Side-chain replacements in a nanobody against an Ilumatobacter 4Fe-4S binding protein

The target is the 4Fe-4S binding protein from Ilumatobacter sp.: MTLRSPDRAPDRAPDRAPDRAPDRAPEQGRPTTVRIDTSCTACGNCIITCGPRALRPAPGRPAVIDDSCTVCGECIEVCPDGAITEIRLGSSQ

The starting nanobody, numbered sequentially like the target: EVQLQASGGGFVQPGGSLRLSCAASGSLSSFYLVGWFRQAPGKEREFVSAITSRTRERSYYADSVKGRFTISRDNSKNTVYLQMNSLRAEDTATYYCAPLGGGYYYYNYNYWGQGTQVTVSS

Every structure and outcome here comes from a model's prediction, and none from an experiment.

The Y32I mutant is a drop, predicted to bind the target worse than the starting design. In the binder's CDR1, Y32 rests against target V78 and P80, and isoleucine reaches both. Elsewhere, binder L33 loses target T49 and binder Y105 loses target P57. A branched side chain may support the interface less well than a broad ring.

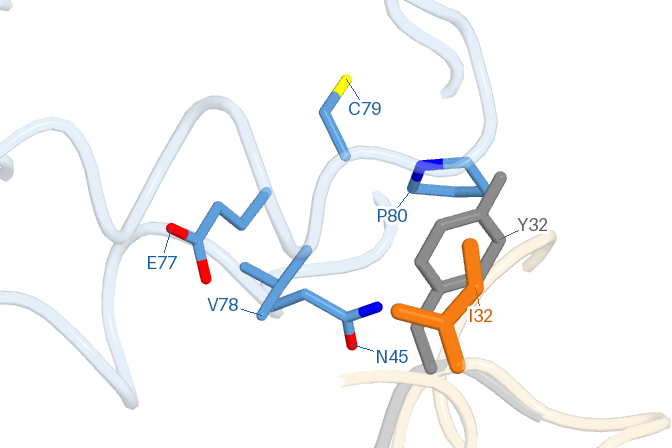
Y32I beside target V78 and P80, with the old side chain gray, the new one orange and target residues blue. Each close-up shows one of several predicted models, with close polar atoms joined by dashes; the text counts only contacts that most of the models share.

Bottom line on R58H: poorer predicted binding. The binder's CDR2 residue R58 lies against target E74 and forms a salt bridge with it. Histidine, shorter and mostly uncharged, keeps the contact but loses the bridge, which probably accounts for the decline.

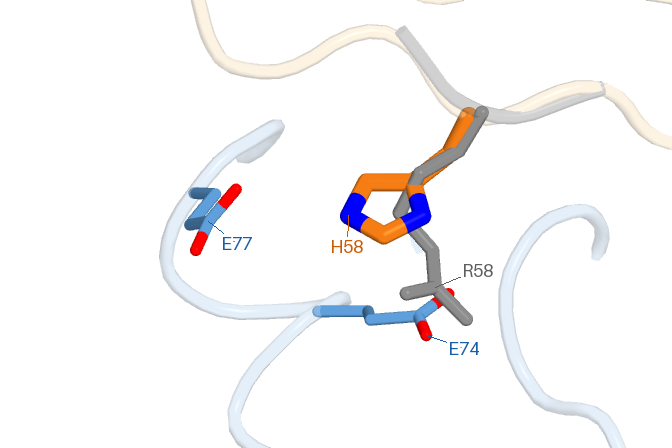
R58H with target E74 and E77.

G101P, compared with the starting design, produces tighter modelled binding. In CDR3, the glycine backbone hydrogen-bonds to target N45. Proline gives up that bond and settles against target C43 and P80, while binder Y107 gains target I48 and binder L33 loses target T49. The added nonpolar contact, perhaps with a stiffer loop, seems to outweigh the losses. G101P is carried forward as the best design so far.

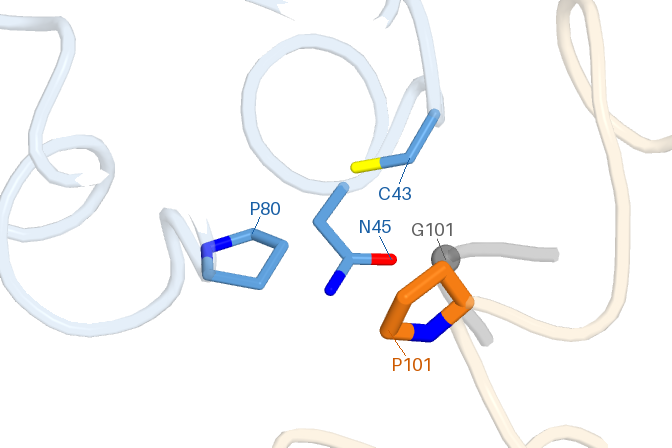
G101P with target C43, N45 and P80.

Predicted affinity for the Y32D mutant goes down sharply. In the best design so far, Y32 covers target V78, C79 and P80, whereas aspartate only grazes V78. The binder shifts, its Y105 gaining target I47 and its Y107 losing target I48. A short, charged side chain looks ill suited to this nonpolar patch.

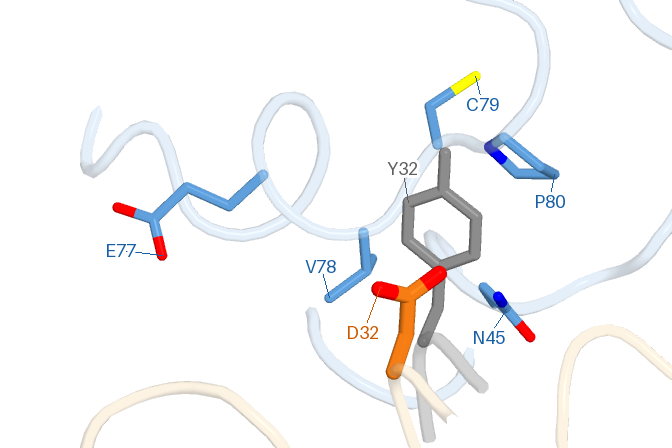
Y32D with target V78, C79 and P80.

What is modelled next is T55K+P101A, and it appears to impair binding. Binder T55 in CDR2 brushes target E77, but lysine finds no lasting partner despite its complementary charge. Alanine at 101 keeps target P80 and loses C43. The binder repositions, with its L33 trading target V78 for I48 and T49. Losing the proline ring is a plausible cause, though the two replacements cannot be separated.

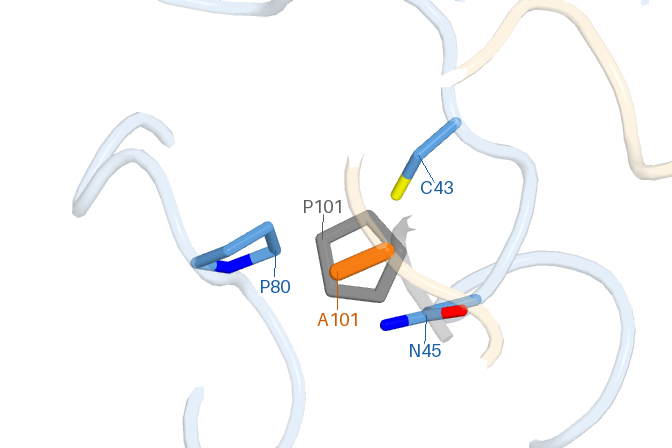
P101A with target C43, N45 and P80, the old binder laid onto the new pose.

The S30K+R58L mutant is a drop, with far worse predicted binding. Binder S30 has no stable target contact to lose, but R58 in the best design so far forms salt bridges with both target E74 and E77, which leucine cannot do. The mutant has no reliable placement on the target, so its contacts are unknown and K30 may share the blame.

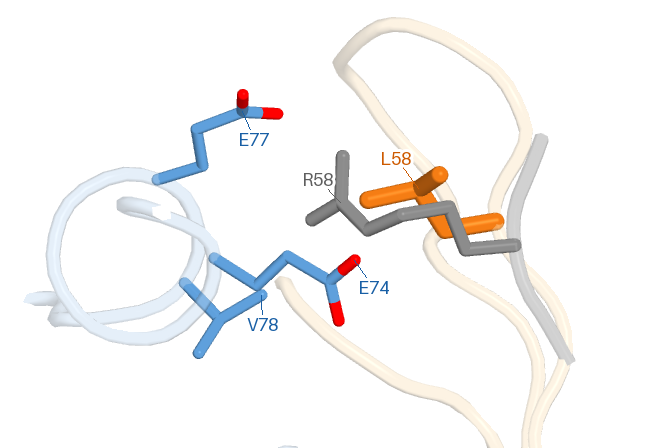
R58L with target E74, E77 and V78.

Bottom line on Y105D+Y106F: much poorer predicted binding. In CDR3, Y105 only skims target T41 and A42. Y106 does more, contacting target A42, G44, I47 and P57, pairing backbones with A42 and hydrogen-bonding to the A58 backbone. Phenylalanine lacks the hydroxyl that likely makes that last bond, and aspartate adds a charge next door. Either could matter, and the modelled complex is too uncertain to tell.

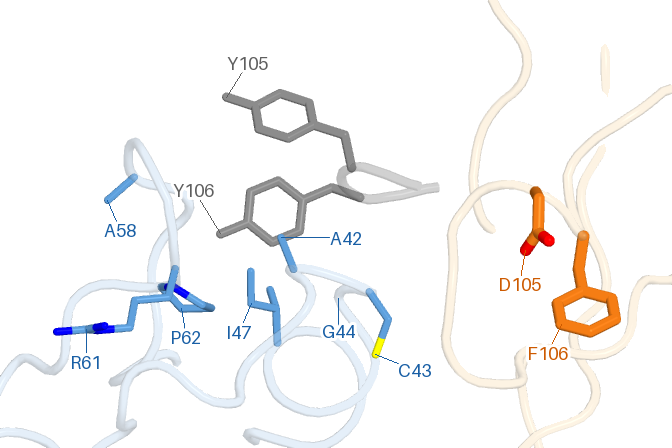
Y105D+Y106F laid onto the earlier design's pose, with target A42, G44, I47 and A58.

Y32A, compared with the best design so far, produces much looser modelled binding. Alanine exchanges the ring's hold on target V78, C79 and P80 for faint contact with N45 and V78. The binder moves, and its Y105 picks up target I47 and P62, evidently too little to compensate. Since alanine is uncharged, lost bulk seems enough to do the damage.

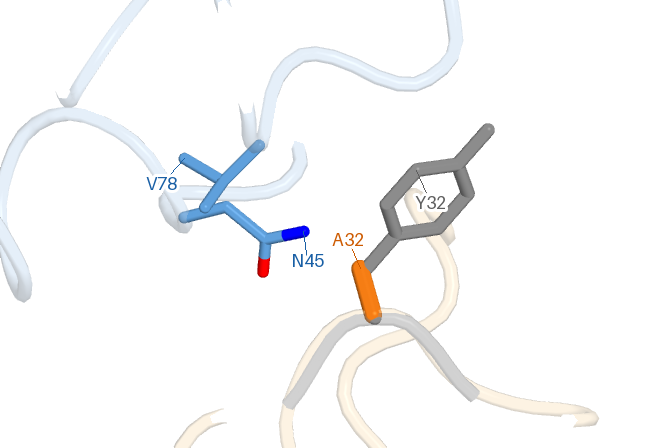
Y32A with target N45 and V78, the old binder laid onto the new pose.

Predicted affinity for the Y32V mutant goes down steeply. Valine holds target V78 but misses C79 and P80, and binder Y107 leaves target I48 as the pose changes. Being nonpolar is apparently insufficient without the reach to span the patch.

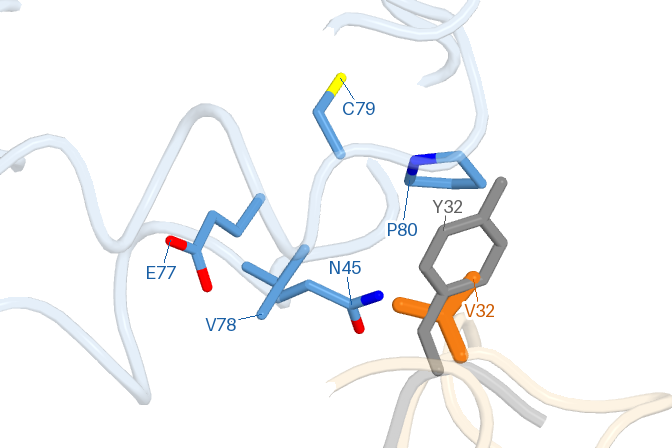
Y32V with target V78, C79 and P80.

What is modelled in this case is R58S+Y104W, and it appears to impair binding severely. Serine cannot reproduce the arginine's salt bridges to target E74 and E77, and tryptophan enlarges a CDR3 residue that has no settled target contact. No trustworthy pose emerges. The missing charge fits the other results at 58, but the tryptophan's share is unknown.

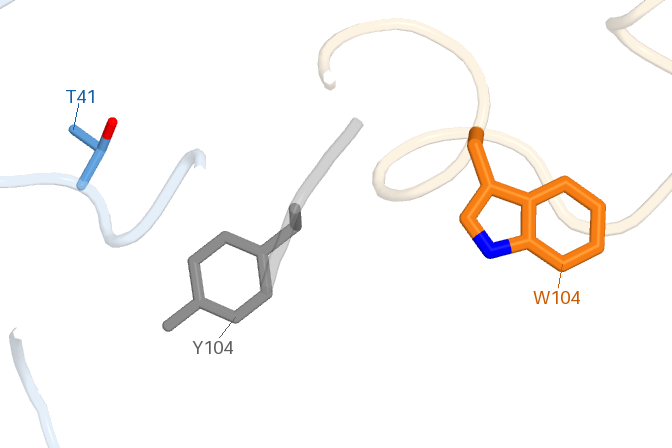
Y104W laid onto the earlier design's pose, with target T41.

The R58M mutant is a drop, expected to bind far worse. Methionine is long enough to lie against target E74 and E77 but forms no salt bridge. Binder Y60 gains packing on E74, while binder Y32 loses target C79 and binder Y60 and Y107 both lose target I48. This single replacement suggests that position 58 needs positive charge as well as length.

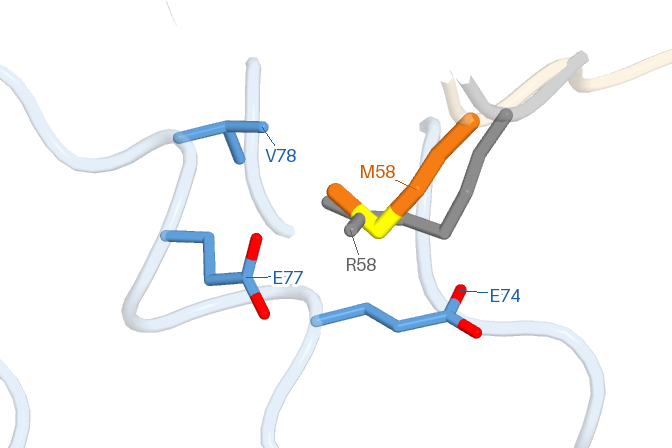
R58M with target E74, E77 and V78.

Bottom line on R56Y: much poorer predicted binding. Binder R56 in CDR2 makes only glancing contact with target E77, and with tyrosine the binder cannot be placed with confidence. So light a contact does not explain so large a loss, though positive charge near the target's glutamates may help at a distance.

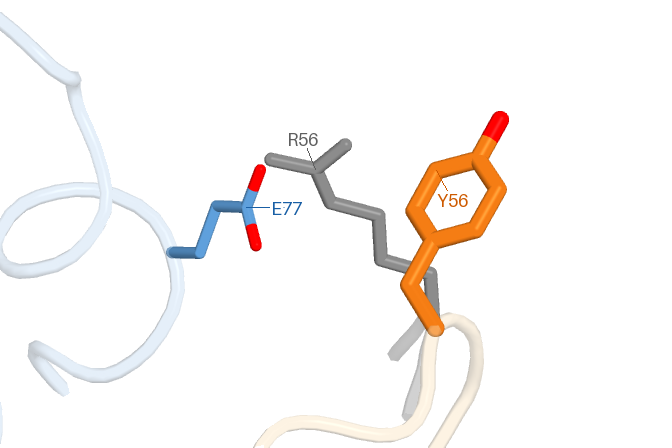
R56Y with target E77.

Y32L+P101S, compared with the best design so far, produces far looser modelled binding. Leucine keeps target V78 and P80 but loses C79. Serine gives up the proline's contacts with target C43 and P80 and just reaches N45, and the binder shifts. Both replacements remove a ring from around P80, so either or both may be responsible.

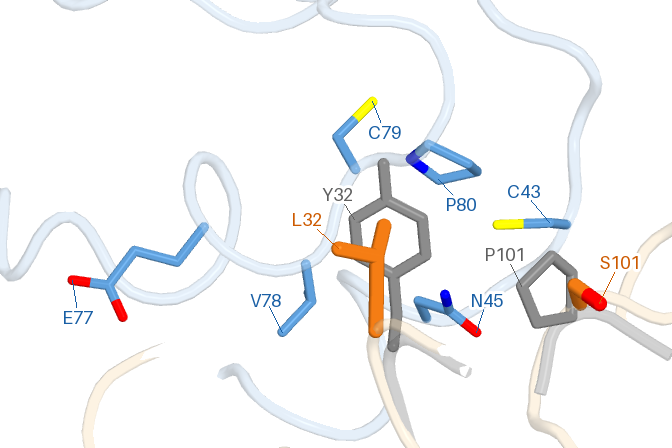
Y32L+P101S with target C43, N45, V78, C79 and P80.

Predicted affinity for the A50I+R58K mutant goes down a long way. Binder A50 in CDR2 lightly touches target I48, so isoleucine could crowd that spot. Lysine retains the charge facing target E74 and E77 but lacks arginine's broad hydrogen-bonding tip. With no dependable pose and two changes at once, whether lysine alone would serve stays open.

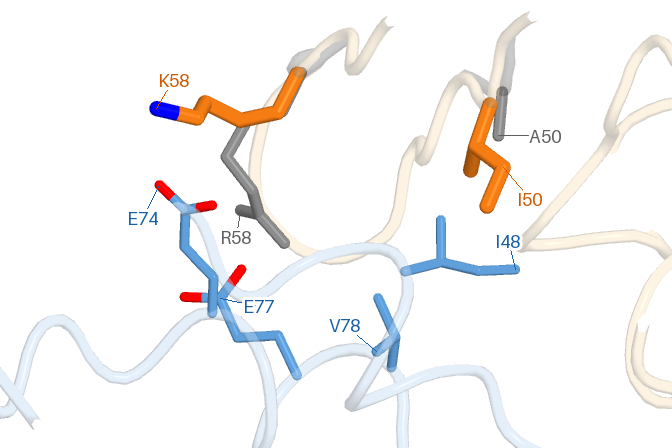
A50I+R58K laid onto the earlier design's pose, with target I48, E74 and E77.

What is modelled here is Y104S+Y107D, and it appears to enhance binding. Where binder Y104 has no lasting contact, serine hydrogen-bonds to the backbone of target A42. Aspartate at 107 surrenders the tyrosine's contact with target I48 and only brushes target M1. As the pose adjusts, binder Y105 pairs backbones with A42, binder P101 gains target N45 and binder L33 regains target T49. Smaller side chains may let CDR3 sit closer, though neither replacement can be credited alone. Both join G101P in the best design so far.

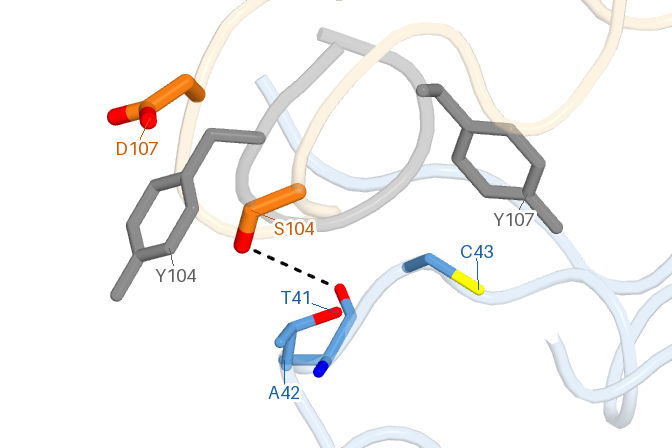
Y104S+Y107D with target T41, A42 and C43, the old binder laid onto the new pose.

The F31Y mutant shows no real gain or loss in predicted binding. The pose shifts, but neither ring at this CDR1 position stays in contact with the target, so the added hydroxyl presumably has little to act on. The best design so far is unchanged.

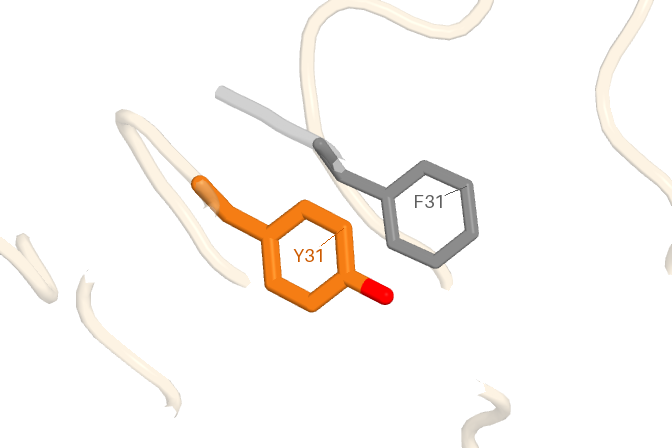
F31Y, with no target residue close enough to draw.

Bottom line on F31Y+S53L: improved predicted binding. Neither binder position holds a target contact before or after. The binder moves, its L33 losing target T49 and its P101 losing target N45, so the contacts do not explain the gain. Since F31Y alone is neutral, S53L in CDR2 seems to be needed, by itself or together with Y31. Both replacements are kept.

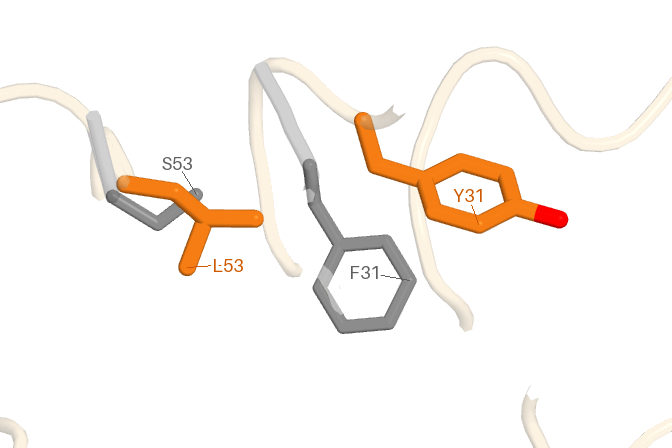
F31Y+S53L, with no target residue near enough to be shown.

The best design overall is F31Y+S53L+G101P+Y104S+Y107D, with a confidently modelled interface and far better predicted binding than the start: EVQLQASGGGFVQPGGSLRLSCAASGSLSSYYLVGWFRQAPGKEREFVSAITLRTRERSYYADSVKGRFTISRDNSKNTVYLQMNSLRAEDTATYYCAPLPGGSYYDNYNYWGQGTQVTVSS

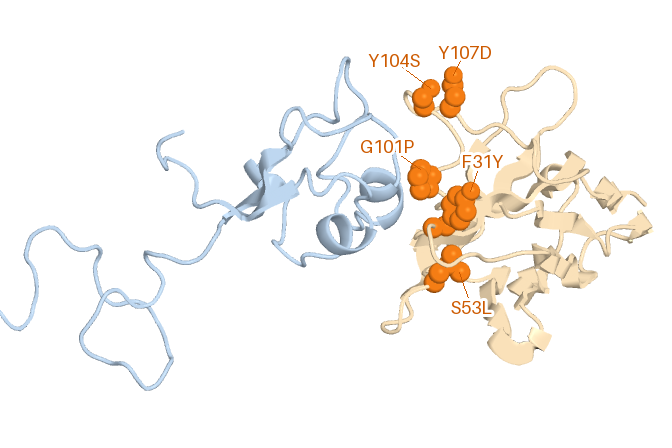
The final complex, target pale blue and binder pale orange, with side chains that differ from the start as orange spheres.

The predictions favor rings over the target's nonpolar patch: binder Y32 across V78, C79 and P80, and binder P101 against C43 and P80. They favor arginine at binder 58, salt-bridged to target E74, and retaining R56 nearby. In CDR3, binder Y105 and Y106 pair backbones with target A42, and Y106 also lies on I47, P57 and P62 and hydrogen-bonds to the A58 backbone. The small, polar S104 and D107 are favored as a pair, as are Y31 and L53, although none of the four holds a steady contact in the final model.

The remaining contacts are modelled but untested by replacement: binder L33 on target N45 and V78, framework F47 on I48, framework Y60 on I48 and T49 with a hydrogen bond to E74, and framework D63 in a salt bridge with target R53.

The predictions argue against smaller or charged side chains at binder 32, removing positive charge at 56 or 58, and replacing Y105 and Y106 together. Mutants that give up P101 also fare worse, though each carries a second replacement.